The binder covers a surface of its target, a PqqD family protein from Bacillota, where a stretch of strand lies beside helices. The binder is a nanobody, and it meets this surface mainly through its CDR3 loop. Every structure and binding outcome here is a computational prediction, not a measurement.

Target sequence: MERFFVQKDDVMTFPIENGEALHNLINDEYFSLEEGLSTMIWDSLDGSISVEGIIDMISDQYQMDKSIVEKDTKDFINNLFENGLIEQIDK

Starting nanobody: QVQLVESGGGLVRPGGSLRLSCAASGSISSLYAMGWYRQAPGKQRELVARIYNDGSIDYADSVKGRFTISRDNAKNAVYLQMNSLKPEDTAVYYCNAMLGYTLLIEYWGQGTQVTVSS

Backbone model:
């Protein structure tokens, strides 16, 4: 079963010079992501693509080893989830 | 949820010293590094010092020999000892934690003002 995630409603995204700033309005926490794979993954988390879909997209677009992309993507998504920035949705 | 709490900022004369502290008020999972950035009015935020999980340290060239970063693992805290302060060190100083493994999330404190003036 493919897993889908979405950015939480109360997390605002703002462009910055070399990436994106994330502001959690609930607890006034500030995060940032460096421009690149991190912002590409974050920007895709609107519920329309699964984690598995994201892994395939990155692997194909950048001709990267799928096992490395899988590990890095899953670690990053878990990190976003543990820090209260995304939520899992049912499809 | 955890906050980074900075303290120790203030007004100091040129040549003086300040010690900044930053402590996590809870747990931070997957800590990769902690450090200090600063931003002066009209300038971009710049790295000042960073200490990694393996104990290695980076300093900006402009502060080498004057500033020392240290870590207290028991308190989940980092410190910045700032000696021989100059007016150009005037800035808001932000504590930063880098979280994760390969793709990192940076977590930021609210900042503390340091003003070096006569």
């Amino acid at each position: 079963m493919e897993r889908f995630f979405v950015q939480k409603d109360d997390v605002m995204t703002f462009p910055i010079e070399n990436g994106e700033a994330l502001h959690n309005l609930i607890n006034d926490e500030y995060f940032s992501l460096e421009e690149g794979l991190s912002t590409m993954i974050w920007d895709s988390l609107d519920g329309s693509i699964s984690v598995e879909g994201i892994i395939d997209m990155i692997s194909d677009q950048y001709q990267m080893d799928k096992s490395i992309v899988e590990k890095d993507t899953k670690d990053f998504i878990n990190n976003l989830f543990e820090n209260g920035l995304i939520e899992q949705i049912d499809k | 949820q955890v906050q980074l709490v900075e303290s120790g900022g203030g007004l100091v004369r040129p040549g003086g010293s300040l010690r900044l502290s930053c402590a996590a008020s809870g747990s931070i999972s997957s800590l990769y590094a902690m450090g200090w950035y600063r931003q002066a009015p009209g300038k971009q935020r710049e790295l000042v010092a960073r200490i990694y999980n393996d104990g290695s340290i980076d300093y900006a060239d402009s502060v080498k020999g004057r500033f020392t970063i240290s870590r207290d693992n028991a308190k989940n805290a980092v410190y910045l000892q700032m000696n021989s302060l100059k007016p150009e060190d005037t800035a808001v100083y932000y504590c930063n934690a880098m979280l994760g493994y390969t793709l990192l999330i940076e977590y930021w404190g609210q900042g503390t003002q340091v003003t070096v003036s006569s």

Numbering runs sequentially along each chain, without an antibody scheme. Mutations are always in the binder, and each variant is compared with the parent sequence, the best design so far.

## Variant 1

With leucine 103 to aspartate and tyrosine 107 to phenylalanine, the predicted association deteriorates sharply. No reliable pose emerges. In the parent, Leu103 rests against target Leu37, Asp72 and Phe76, a greasy, partly acidic setting that plausibly rejects a carboxylate. Phe107 also lacks the hydroxyl that lets Tyr107 bond to target Glu29.

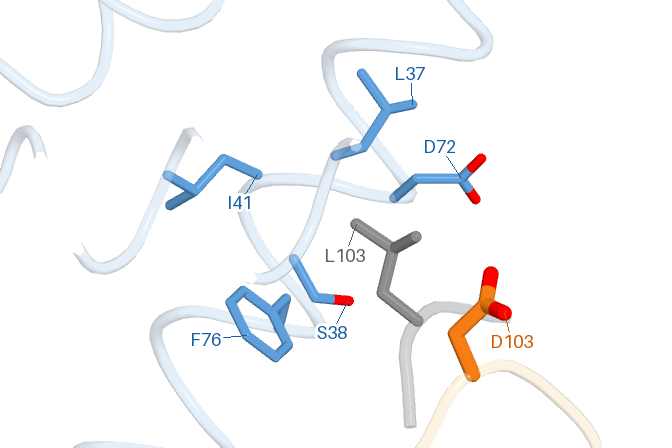
Leucine 103 to aspartate, laid onto the parent's pose near target Leu37, Asp72 and Phe76, with old side chains gray, new ones orange and target residues blue. Each close-up shows one of several predicted models, with close polar atoms joined by dashes; the text counts only contacts that most of the models share.

## Variant 2

Predicted binding with threonine 102 to tyrosine and leucine 103 to isoleucine holds. Tyr102 reaches target Met64 and Ile68, while Ile103 keeps leucine's partners and adds Ser38, Ile41 and Thr73. Binder hydrogen bonds to target Glu17 and Asn79 disappear, perhaps offsetting these gains. The parent stays.

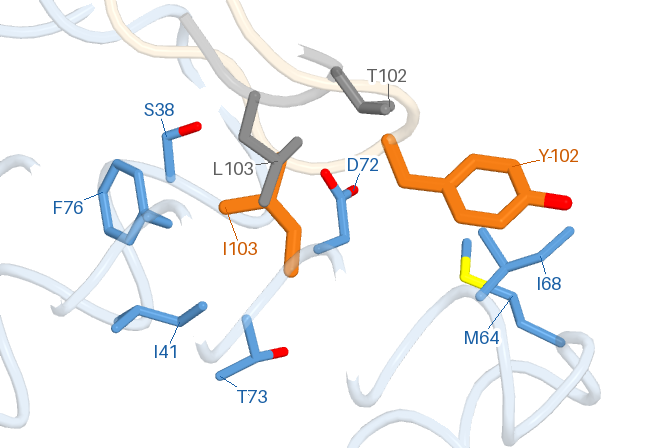
Threonine 102 to tyrosine and leucine 103 to isoleucine, with target Ile41, Met64, Ile68 and Asp72.

## Variant 3

Tyrosine 101 to glutamine with leucine 104 to tyrosine probably improves binding, by prediction. Position 101 gives up its contact with target Asp75. Where Leu104 only grazed the target, Tyr104 lies against Glu34 and hydrogen-bonds to it, as suits a ring with a donor hydroxyl. The binder's Gln1 also engages target Glu29, Glu82 and Asn83. This variant becomes the parent sequence.

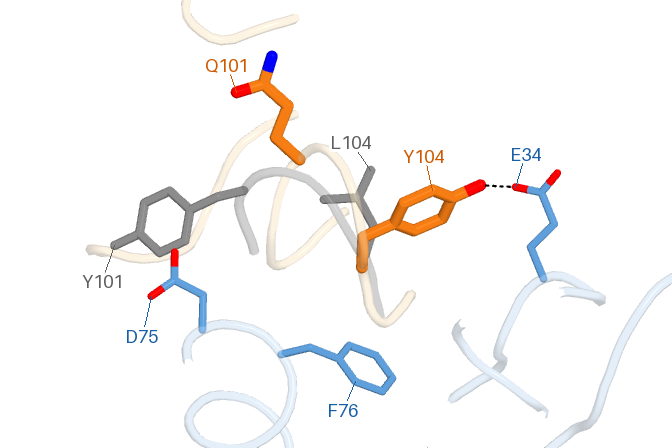
Tyrosine 101 to glutamine and leucine 104 to tyrosine, with target Glu34, Asp75 and Phe76.

## Variant 4

With leucine 103 to phenylalanine and tyrosine 107 to valine, the modelled association deteriorates. Phe103 reaches further, to target Ile41 and Ile58. Val107 still touches target Phe31 but loses tyrosine's packing and hydrogen bond with Glu29. That loss may outweigh the extra reach, or the ring at 103 may be too bulky.

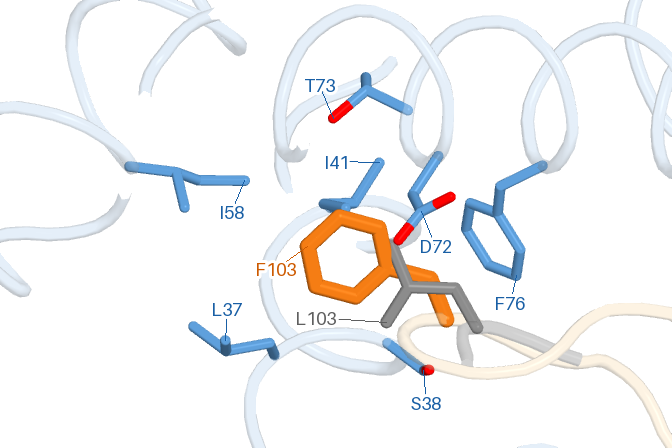
Leucine 103 to phenylalanine among target Leu37, Ile41, Ile58 and Phe76.

## Variant 5

Computed binding with tyrosine 104 to leucine and isoleucine 105 to threonine worsens greatly, leaving no dependable pose. Leu104 cannot hydrogen-bond to target Glu34. The parent's Ile105 sits among target Phe31, Leu33, Phe76, Asn79 and Leu80, a mostly hydrophobic patch where a smaller, hydroxyl-bearing side chain likely fits poorly.

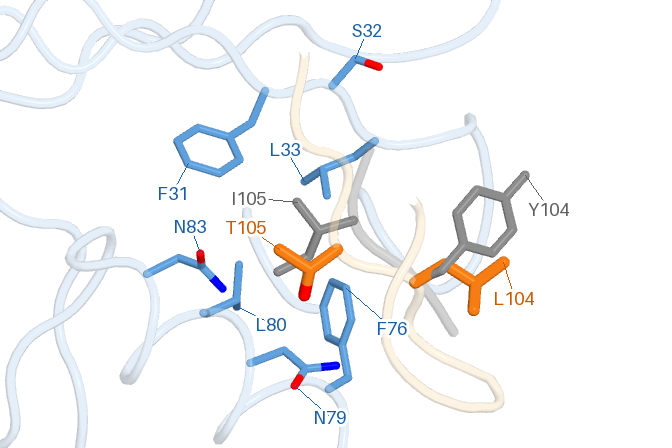
Tyrosine 104 to leucine and isoleucine 105 to threonine, laid onto the parent's pose near target Phe31, Leu33 and Phe76.

## Variant 6

Isoleucine 105 to tyrosine with glutamate 106 to isoleucine is predicted to impair binding severely. The model finds no convincing placement. The parent's Glu106 bonds to target Ser32 through its backbone, which isoleucine could also do, so crowding by Tyr105 is the likelier, though unproven, cause.

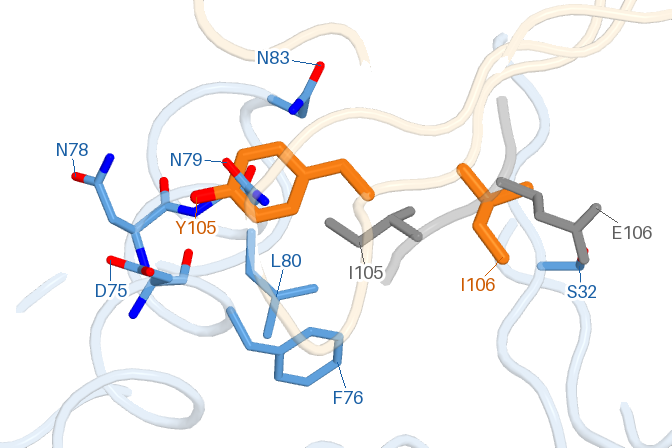
Isoleucine 105 to tyrosine and glutamate 106 to isoleucine, laid onto the parent's pose near target Ser32, Phe76 and Leu80.

## Variant 7

With serine 30 to glycine and tyrosine 104 to serine, the computed association weakens. Binder Gly30 loses a hydrogen bond to target Asn79, although neighboring Ser29 forms one instead. Ser104 seems too short to reach target Glu34, and the binder's N-terminus lets go of target Glu82 and Asn83.

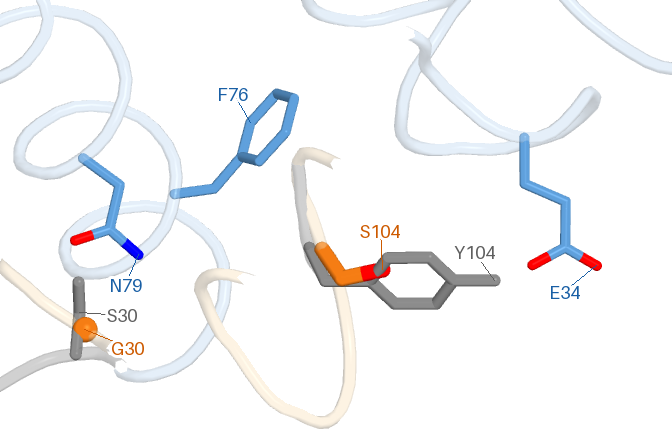
Serine 30 to glycine and tyrosine 104 to serine, with target Glu34, Phe76 and Asn79.

## Variant 8

Predicted binding with tyrosine 104 to asparagine and isoleucine 105 to asparagine worsens drastically. The pose becomes uncertain. Asn104 lacks the reach of tyrosine toward target Glu34, and Asn105 offers an amide to the patch around target Phe31 and Phe76. Burying polar groups without partners is usually costly.

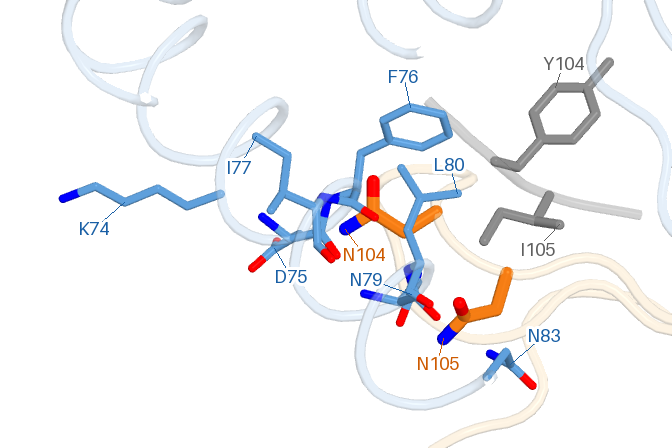
Asparagines replacing tyrosine 104 and isoleucine 105, laid onto the parent's pose near target Phe76, Asn79 and Leu80.

## Variant 9

Leucine 103 to isoleucine with tyrosine 104 to phenylalanine is expected to impair binding greatly. Ile103 keeps leucine's contacts and adds target Ser38 and Ile41. Phe104, lacking the hydroxyl, leaves target Glu34, and binder Ile105 slips off target Phe76 and Leu80. Because variant 2 tolerates Ile103, suspicion falls on Phe104 or the combination.

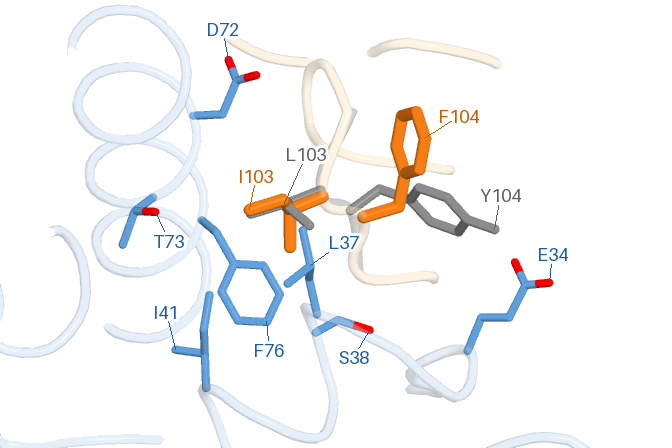
Leucine 103 to isoleucine and tyrosine 104 to phenylalanine, with target Glu34, Leu37 and Phe76.

## Variant 10

With glycine 100 to aspartate and leucine 103 to threonine, the modelled association deteriorates badly, and no credible pose remains. Thr103 offers less hydrophobic surface to target Leu37 and Phe76. Gly100 hardly contacts the target, but replacing it may restrict the loop and bring negative charge toward an already acidic helix.

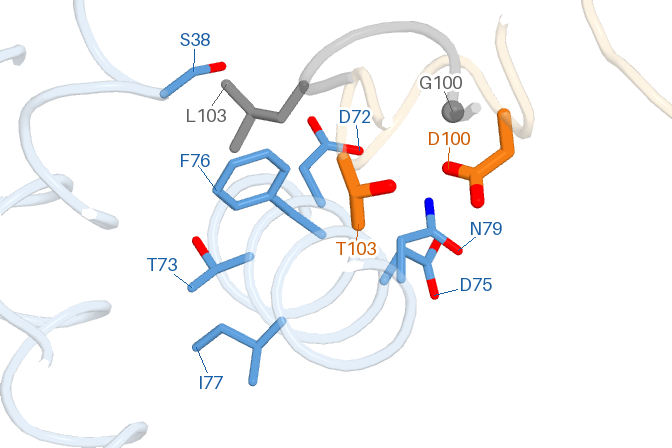
Glycine 100 to aspartate and leucine 103 to threonine, laid onto the parent's pose near target Asp72, Asp75 and Phe76.

## Variant 11

Computed binding with threonine 102 to serine and isoleucine 105 to valine worsens. Each mutation removes a methyl group. Ser102 trades packing against target Asp72 for a hydrogen bond, while Val105 keeps its hydrophobic partners but loses target Asn79. Looser packing at either position could explain the decline.

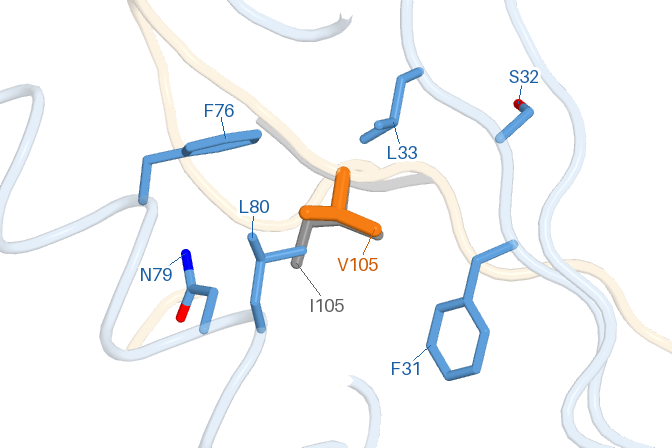
Isoleucine 105 to valine among target Phe31, Leu33, Phe76, Asn79 and Leu80.

## Variant 12

Isoleucine 105 to leucine with glutamate 106 to tyrosine is predicted to improve binding. Leu105 shifts from target Leu33 and Phe76 toward Asn83 and Leu85, keeping Phe31, Asn79 and Leu80. Tyr106 preserves the backbone bond to target Ser32, packs against it, and takes over Glu34 from binder Tyr104. Replacing an acid with a donor near that glutamate plausibly helps. Binder Gln101 and Thr102 also gain hydrogen bonds to target Lys71 and Asp72, respectively. This variant becomes the parent sequence.

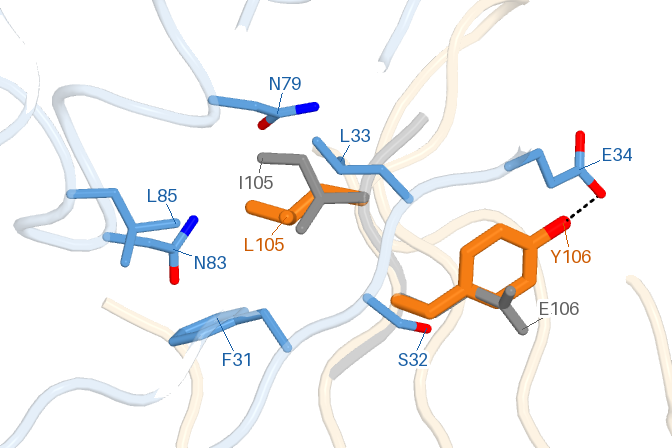
Isoleucine 105 to leucine and glutamate 106 to tyrosine, with target Phe31, Ser32, Glu34 and Leu85.

## Variant 13

With leucine 103 to isoleucine and leucine 105 to threonine, the predicted association deteriorates steeply. There is no trustworthy pose. Both leucines occupy largely hydrophobic sites, and as in variant 5, threonine may be too small and polar for target Phe31 and Leu80. Ile103 may contribute too.

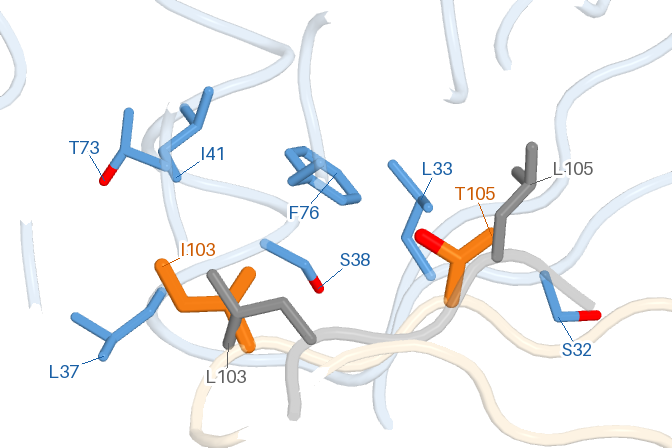
Leucine 103 to isoleucine and leucine 105 to threonine, with target Leu33, Leu37 and Phe76.

## Variant 14

Modelled binding with leucine 105 to tyrosine and tyrosine 106 to methionine worsens greatly, with no settled pose. Met106 cannot reproduce tyrosine's hydrogen bond to target Glu34. This second setback with Tyr105 suggests that the site beside target Phe31 and Leu80 has little room for a ring.

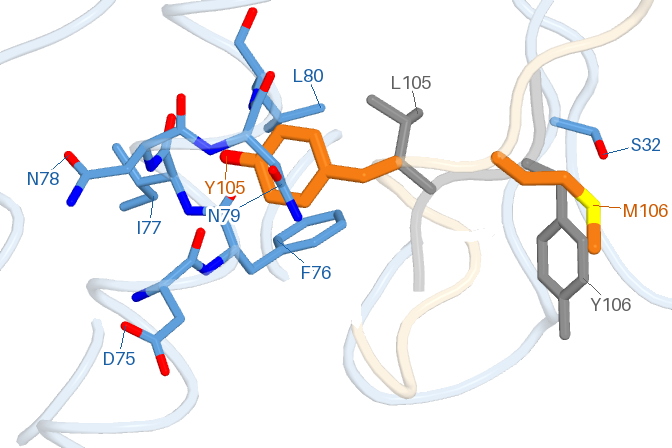
Leucine 105 to tyrosine and tyrosine 106 to methionine, laid onto the parent's pose near target Ser32, Phe76 and Leu80.

## Variant 15

Threonine 102 to isoleucine with leucine 103 to arginine is expected to impair binding severely. Ile102 still packs against target Asp72, now bonding through its backbone, and Arg103 retains leucine's partners while forming a salt bridge with Asp72. The binder loses hydrogen bonds to target Glu29 and Lys71, however. The salt bridge may not repay the cost of placing a charge beside target Leu37 and Phe76.

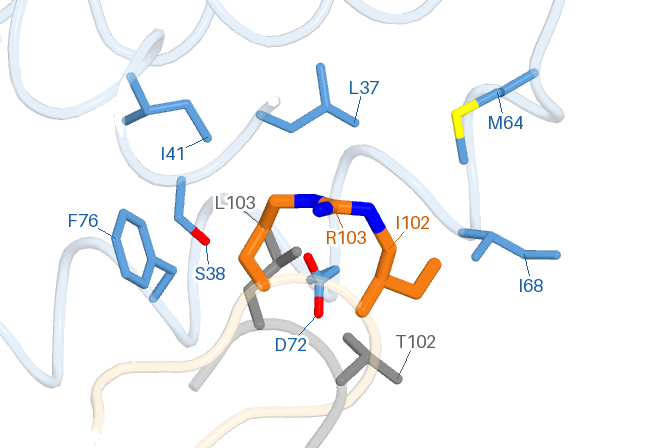
Threonine 102 to isoleucine and leucine 103 to arginine, with target Leu37, Asp72 and Phe76.

## Variant 16

With tyrosine 106 to tryptophan and tyrosine 107 to histidine, the computed association deteriorates. Trp106 and His107 keep their hydrogen bonds to target Glu34 and Glu29, respectively, but no longer pack against them. Binder bonds to target Lys71 and Asp72 also vanish. Preserving a donor is apparently not enough.

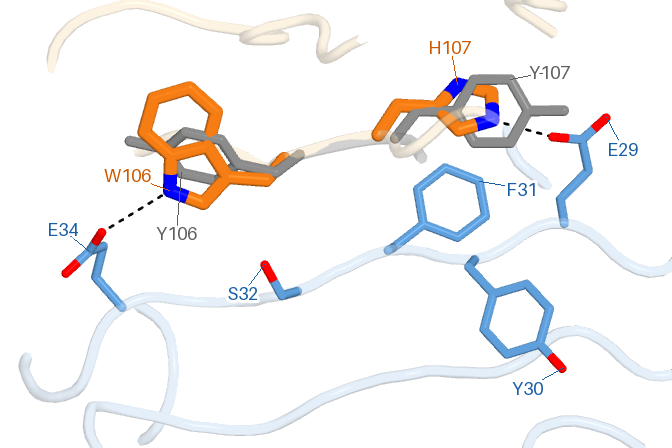
Tyrosine 106 to tryptophan and tyrosine 107 to histidine, with target Glu29, Phe31, Ser32 and Glu34.

## The resulting design

The best design is variant 12, which carries Gln101, Tyr104, Leu105 and Tyr106. Its interface is modelled with confidence, and its predicted binding is far better than that of the starting nanobody.

Final sequence: QVQLVESGGGLVRPGGSLRLSCAASGSISSLYAMGWYRQAPGKQRELVARIYNDGSIDYADSVKGRFTISRDNAKNAVYLQMNSLKPEDTAVYYCNAMLGQTLYLYYWGQGTQVTVSS

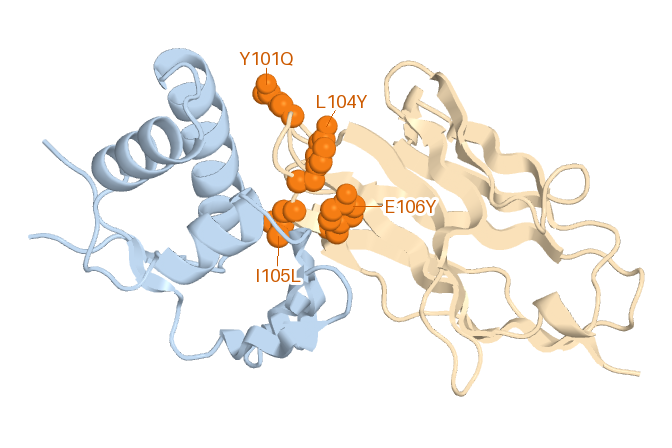
The whole final complex, with the target pale blue, the binder pale orange and side chains that differ from the start as orange spheres.

## What this target wants

The predictions favor two medium-sized aliphatic anchors: leucine at binder position 103 against target Leu37 and Phe76, and leucine, or possibly isoleucine, at 105 against target Phe31 and Leu80. Along the target's strand, they favor tyrosines that both pack and donate hydrogen bonds, with 107 facing Glu29 and 106 or 104 facing Glu34. The backbones of binder Tyr106 and Trp108 pair with target Ser32 and Tyr30, while binder Gln101 and Thr102 bond to Lys71 and Asp72 on the helical side.

The predictions disfavor polar or charged anchors, a ring or a shortened side chain at 105, and changes that abandon either glutamate. Since every variant changes two residues, these preferences are inferred from recurring patterns, and none is established for a single mutation.